The target is the molybdopterin synthase catalytic subunit from Desulfuromonadia.

Target sequence: MVSFTPDPIDPAAAHELLRISEDGRNGSVLLHYAVVKQQASENGITTGIEYQAVGDVEENLKAIEFSMKEGWRLHEVLLLRRSGTVKVGEIISLVGVASPSSDDAFAACRFGLESFKKMYAIAKREIYG

Starting binder: GKLRFKKYTKSAKGNTITFTAKFERDGKIVDSPEPVEVTPDDPNPKNYVLPINIVKKENAPEKVDTDDDDLVGVTVVTIGDYTVIQQVYRKRR

Modelled complex:
Amino acid sequence: MVSFTPDPIDPAAAHELLRISEDGRNGSVLLHYAVVKQQASENGITTGIEYQAVGDVEENLKAIEFSMKEGWRLHEVLLLRRSGTVKVGEIISLVGVASPSSDDAFAACRFGLESFKKMYAIAKREIYG
Amino acid sequence: GKLRFKKYTKSAKGNTITFTAKFERDGKIVDSPEPVEVTPDDPNPKNYVLPINIVKKENAPEKVDTDDDDLVGVTVVTIGDYTVIQQVYRKRR
Repeated sequence: MVSFTPDPIDPAAAHELLRISEDGRNGSVLLHYAVVKQQASENGITTGIEYQAVGDVEENLKAIEFSMKEGWRLHEVLLLRRSGTVKVGEIISLVGVASPSSDDAFAACRFGLESFKKMYAIAKREIYG
Repeated sequence: GKLRFKKYTKSAKGNTITFTAKFERDGKIVDSPEPVEVTPDDPNPKNYVLPINIVKKENAPEKVDTDDDDLVGVTVVTIGDYTVIQQVYRKRR
């Protein structure tokens, strides 16, 4: 499942989506999420990041999901990206994977995270207080 | 119309791996006009994946970032109003 959403990302709901899909085939479930951190800079203190689509973000997410399922033994994949203004402490993105193999779960999750960092369909702008 | 990603296929001949991305547009399946061909030191197709970025042409990057040791091939194509960035990565353990 993939989503580019203005709604806050909830890790507990994400866990339930992965758990509900479980049918005894998975030995490893892994969630990674990234948050906006507070940083001081010459422009001030970062209070948020704005994420805007400059392409079809959901189709890009579907392509990442396909690459993950093609590359590793995964029964479930969850790729969530936050749109709009994301404040300090809020979740930017979430990668969820379920696999019969812990090695595959970690490797695929890392690939998903790295793919998020390289998405050309999303533009970001830091917001300062 | 809107460009929808469907899948990619891999084929190998000798030391060359060819990735063909497949899309749907206007109810028809459209193959990428430029499949990605890579000739890595380890030519086992199982070790490579093809994530794809789809952006509108007016928002296409001037350069694709190639600062990644696992990136083994890049092809950029135009399909309709979209720029499609096709990057082949070596899988990490």

Every structure and binding effect described here is predicted by computation, not measured.

## Mutant 1

What do K56I, on a binder strand, and D65V, in a loop, do to the starting design?

Result: Computed binding is about unchanged, so the start remains the incumbent. Where Lys56 only grazed target Val54 and Gly55, isoleucine packs against both and pairs backbones with Val54. Position 65 keeps its backbone hydrogen bond to target Tyr120.

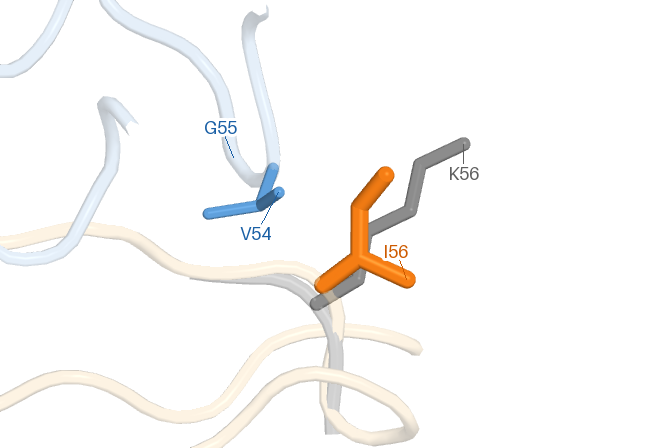
K56I beside target Val54 and Gly55, with the old side chain gray, the new one orange and target residues blue. These views use one predicted model apiece and draw its polar contacts as dashes; the text counts only contacts that most of the models share.

## Mutant 2

How does the strand swap I85F fare with K91R and R92T in the binder's tail?

Result: The mutant is predicted to bind more weakly. Phe85 still meets target Tyr120, and Arg91 keeps the contacts with target Gly71 and Trp72. Thr92 removes a like-charge pairing with target Arg110. However, binder Ile54 loses its backbone bond to target Asp56 and binder Val64 leaves Tyr120, which may outweigh that relief.

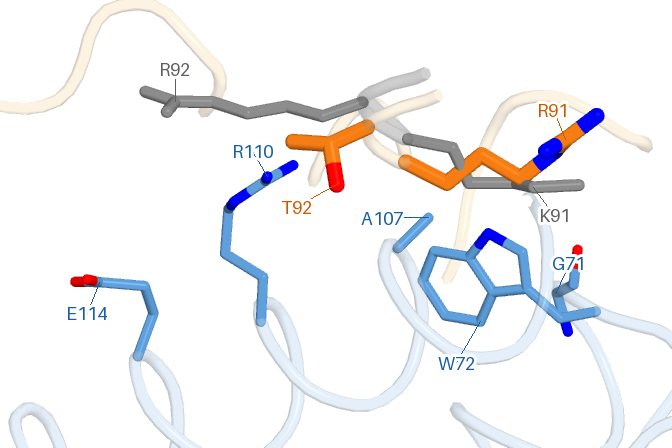
K91R and R92T with target Gly71, Trp72 and Arg110.

## Mutant 3

What follows from the strand swaps V49K and Y89F plus D65S?

Result: Computed binding goes down. Lys49 adds target Trp72 to valine's partners, Ser67 and Phe111, but a charge may suit this aromatic patch poorly. Neighbouring binder Leu50 loses its backbone bond to Ser67. Positions 65 and 89 keep their contacts.

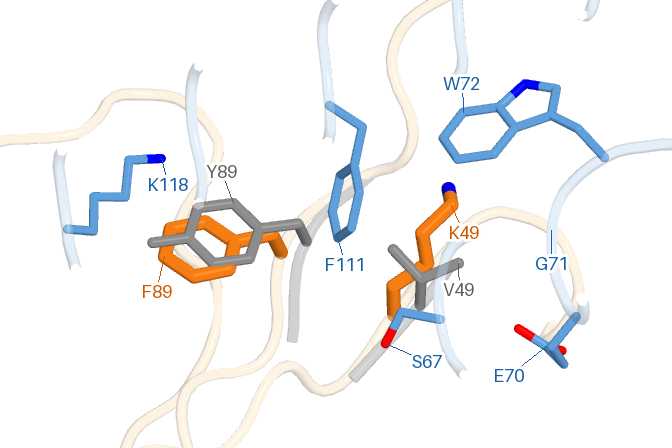
V49K and Y89F with target Ser67, Trp72, Phe111 and Lys118.

## Mutant 4

Does pairing I52T, on a strand, with V64I, in a loop, change anything?

Result: The pair is expected to hurt. Position 52 hardly reaches target Asn60 and Ala63 with either side chain, and Ile64 rests on target Tyr120 as valine did. The contacts do not explain the decline.

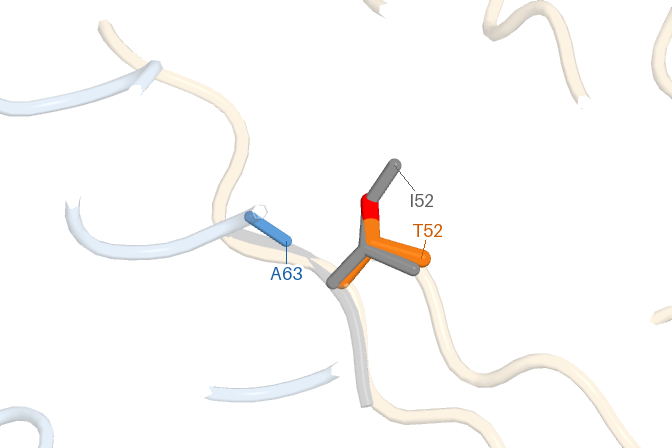
I52T near target Ala63.

## Mutant 5

What about the two strand swaps K6G and N53M?

Result: This is a poorer predicted binder. Lys6 only brushed target Phe66, and glycine has no steady contact. Asn53 touched target Met119 and hydrogen-bonded to the Tyr120 backbone, whereas methionine merely packs on Tyr120. That lost bond may matter, as may glycine's flexibility within a strand.

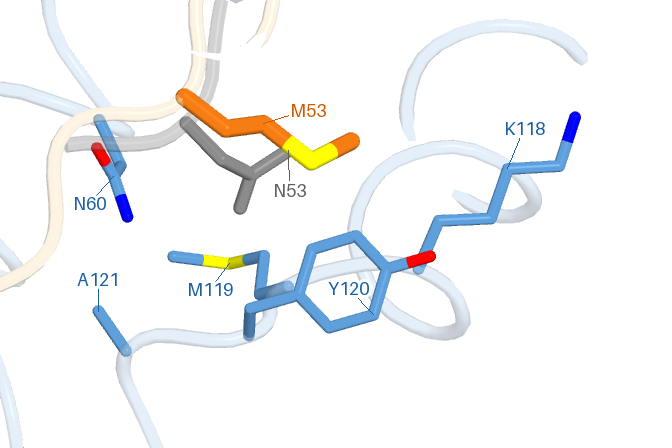
N53M with target Met119 and Tyr120.

## Mutant 6

How do Y8H, on the first strand, and N59L, in a loop, compare with the incumbent?

Result: Computed binding drops sharply. Tyr8 spanned Phe66, Ser67 and Glu70 on a target helix. The smaller histidine misses Glu70, and binder Lys10 loses its salt bridge there. Leu59 touches target Val54 but cannot make asparagine's hydrogen bond to its backbone. Either swap could contribute.

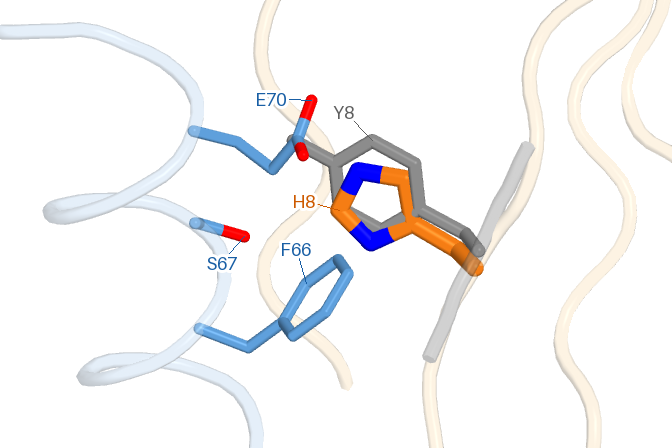
Y8H with target Phe66, Ser67 and Glu70.

## Mutant 7

What happens when Y8M accompanies the strand swap Q87V?

Result: The mutant is far less likely to bind, by the model. Met8 retains only target Phe66, and binder Lys10 again loses its salt bridge. Val87 gives up a faint contact with target Tyr120. Both large declines involving position 8 suggest that tyrosine's broad ring and hydroxyl suit this helix, though neither isolates it.

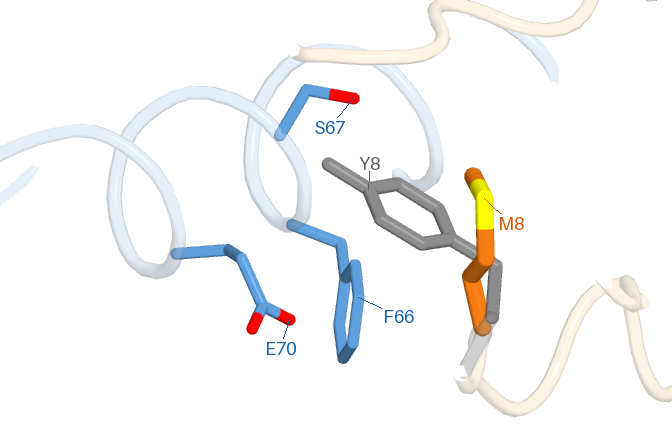
Y8M with target Phe66, Ser67 and Glu70.

## Mutant 8

Where do the strand swaps R4Q and V55H, with V64L, leave binding?

Result: Predicted binding is weaker. Gln4 stays against target Glu59 without arginine's like charge near target Lys62. His55 adds target Gly55 to valine's partners, Tyr120 and Ala121, and Leu64 still meets Tyr120. These contacts offer no clear cause.

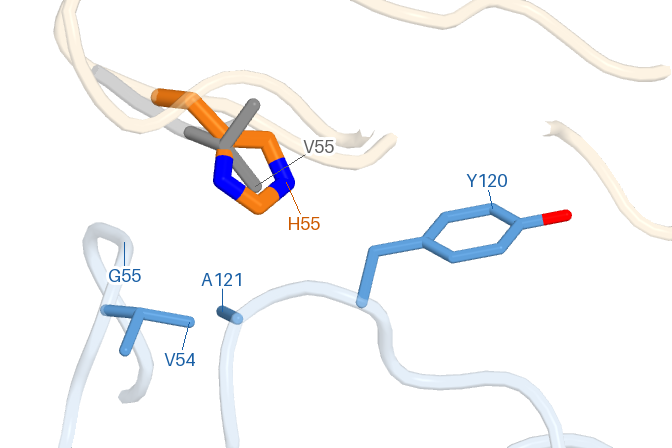
V55H with target Gly55, Tyr120 and Ala121.

## Mutant 9

What is the effect of F5E on the first strand, together with V64M and the terminal R93I?

Result: The swaps are expected to hurt greatly, and the model cannot place the binder reliably. Phe5 lay against Lys62, Ala63 and Phe66 on the target helix, so replacing its ring with a charge is a plausible cause. Val64 touched target Tyr120, while Arg93 scarcely reached target Ala107.

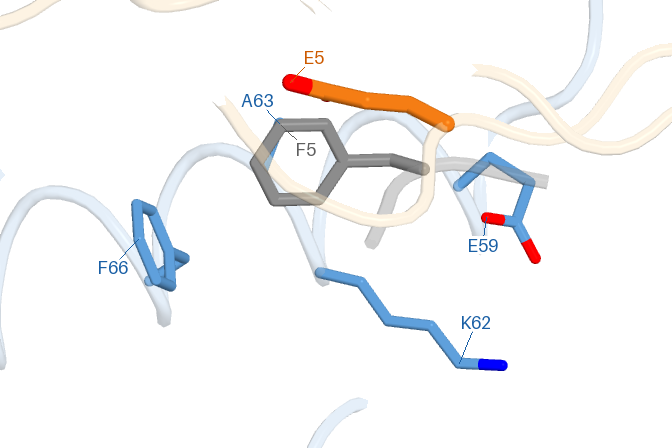
F5E with target Glu59, Lys62, Ala63 and Phe66.

## Mutant 10

How does F5L do alongside I52F and the loop swap D68G?

Result: This is a much poorer predicted binder. Leu5 keeps the backbone bond to target Glu59 but no longer reaches target Lys62. Phe52 gains packing on target Ala63, while Gly68 forfeits the salt bridge to target Lys118. The missing ring at 5 and missing charge at 68 are both suspects.

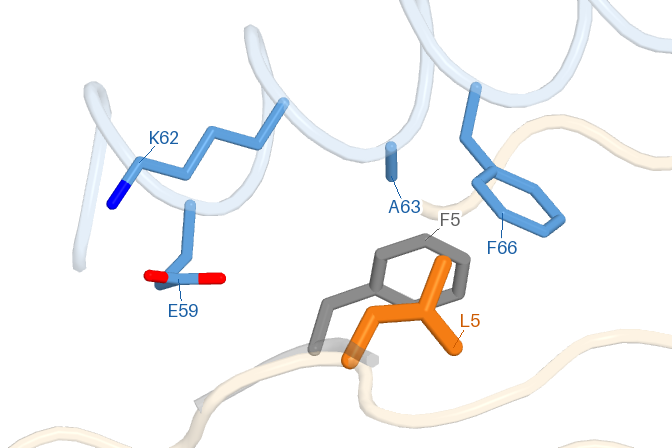
F5L with target Glu59, Lys62, Ala63 and Phe66.

## Mutant 11

What comes of combining K56L, D65V and Q87W?

Result: Computed binding falls. Leu56 pairs backbones with target Val54, and Val65 keeps its bond to target Tyr120. Trp87 packs on Tyr120, which glutamine only grazed, but binder Val64 loses that contact, perhaps crowded out by the large ring.

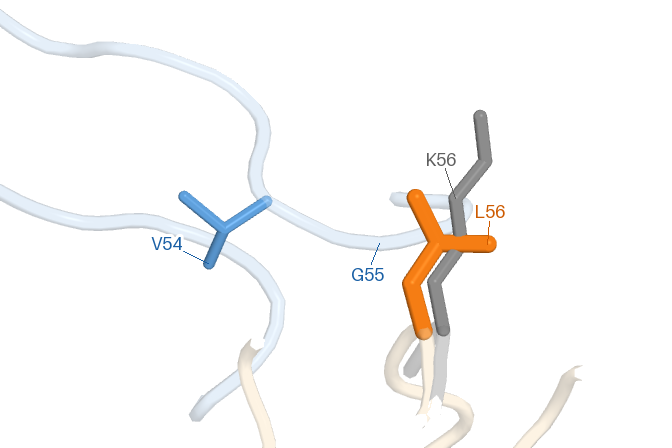
K56L with target Val54 and Gly55.

## Mutant 12

And N59L with D65S and Q87E?

Result: The model rates this mutant less likely to bind. Leu59 again lacks the hydrogen bond to target Val54, and Ser65 loses its hold on target Tyr120. Glu87 gains a hydrogen bond to Tyr120, apparently too little to compensate.

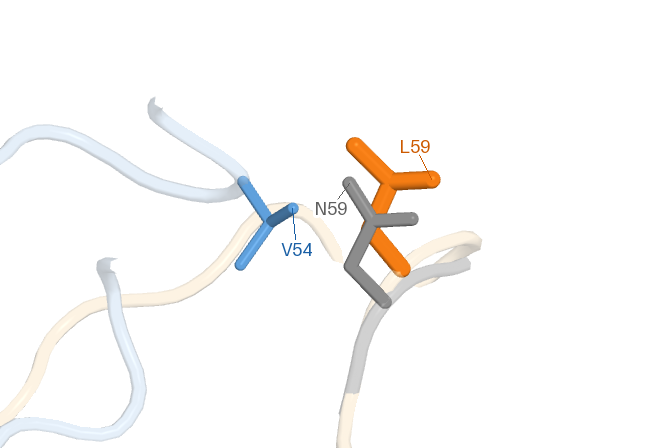
N59L beside target Val54.

## Mutant 13

What do the tail swaps K91Y and R92E do?

Result: Predicted binding holds about level, and the incumbent stays. Tyr91 preserves lysine's contacts with target Gly71 and Trp72. Glu92 ends the like-charge pairing with target Arg110 but makes only faint contacts. Binder Lys10 loses its salt bridge to target Glu70, so that bridge seems dispensable.

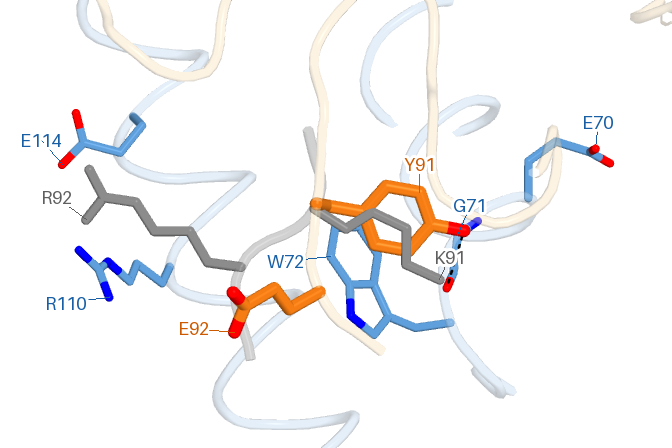
K91Y and R92E with target Gly71, Trp72 and Arg110.

## Mutant 14

How does the binder respond to F5H, N53M and N59K?

Result: It is predicted to bind far more weakly, with no trustworthy bound arrangement. The swaps put a more polar ring where Phe5 met the target helix and replace both asparagines that bonded to the target backbone, at Tyr120 and Val54. Their separate effects cannot be distinguished.

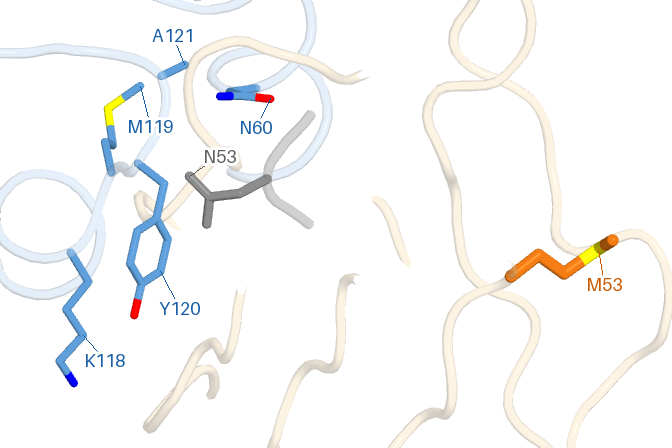
N53M, laid onto the earlier design's pose, with target Met119 and Tyr120.

## Mutant 15

What about V49N and I52H, on the same strand?

Result: Computed binding goes down. Asn49 keeps valine's contacts with target Ser67 and Phe111, but a polar amide may be a poor partner for that ring. His52 gains a backbone bond to target Asn60 and packing on target Ala63, while binder Tyr8 and Lys10 leave target Glu70.

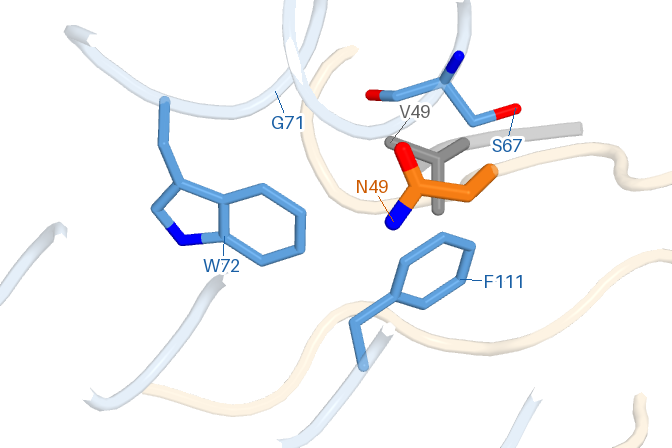
V49N with target Ser67, Trp72 and Phe111.

## Mutant 16

What results from F5W with V49L?

Result: The pair is expected to help, and this mutant becomes the incumbent. Trp5 keeps all of phenylalanine's contacts. Leu49 reaches target Glu70 and Trp72 as well as Ser67 and Phe111, plausibly covering that patch better than valine without lysine's charge or asparagine's polarity. Binder Tyr8 now hydrogen-bonds to Ser67, although it and Lys10 leave Glu70.

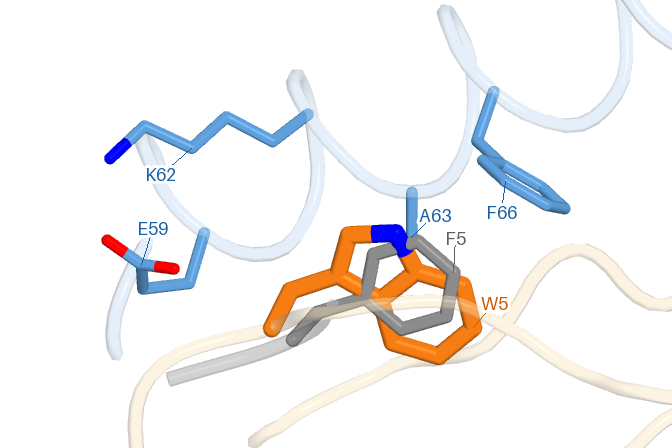
F5W with target Glu59, Lys62, Ala63 and Phe66.

## Mutant 17

How do W5F, the strand swap P51M and N59H compare with the new incumbent?

Result: This mutant is predicted to bind more tightly and takes over, carrying Leu49 forward. The restored Phe5 makes the same contacts as tryptophan. Pro51 touched target Phe111, whereas the longer methionine lies against target Ser115 and Lys118. His59 packs on target Val54 without asparagine's hydrogen bond. Methionine's reach may explain the gain, but no mutant tests it alone.

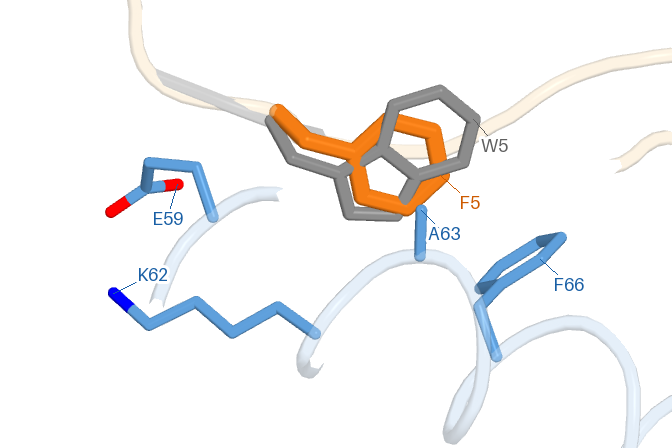
W5F with target Glu59, Lys62, Ala63 and Phe66.

## What the target wants

Mutant 17 is the best design overall and a far better predicted binder than the start, from which it differs by V49L, P51M and N59H.

Final binder: GKLRFKKYTKSAKGNTITFTAKFERDGKIVDSPEPVEVTPDDPNPKNYLLMINIVKKEHAPEKVDTDDDDLVGVTVVTIGDYTVIQQVYRKRR

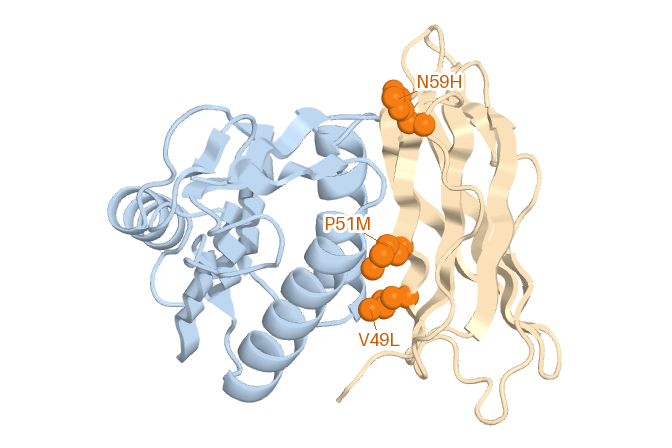
The final complex, with the target pale blue, the binder pale orange and side chains that differ from the start as orange spheres.

Since every mutant combines swaps, these preferences are inferences. The predictions favor phenylalanine or tryptophan at binder position 5 and tyrosine at 8, against the target helix bearing Phe66. They favor leucine at 49, beside target Trp72 and Phe111, and methionine at 51, against target Ser115 and Lys118, with histidine accepted at 59.

They also favor keeping binder Asn53 bonded to the backbone of target Tyr120, with the binder's compact, nonpolar Val55, Val64 and Ile85 around that residue. Binder Asp68 supplies the opposite charge for target Lys118, and the binder's backbone at 54 and 56 pairs with target Asp56 and Val54.

The predictions disfavor designs with a non-aromatic or polar side chain at 5, histidine or methionine at 8, a charged or polar one at 49, methionine at 53, glycine at 68, or extra bulk around target Tyr120. Added contacts alone do not ensure tighter predicted binding.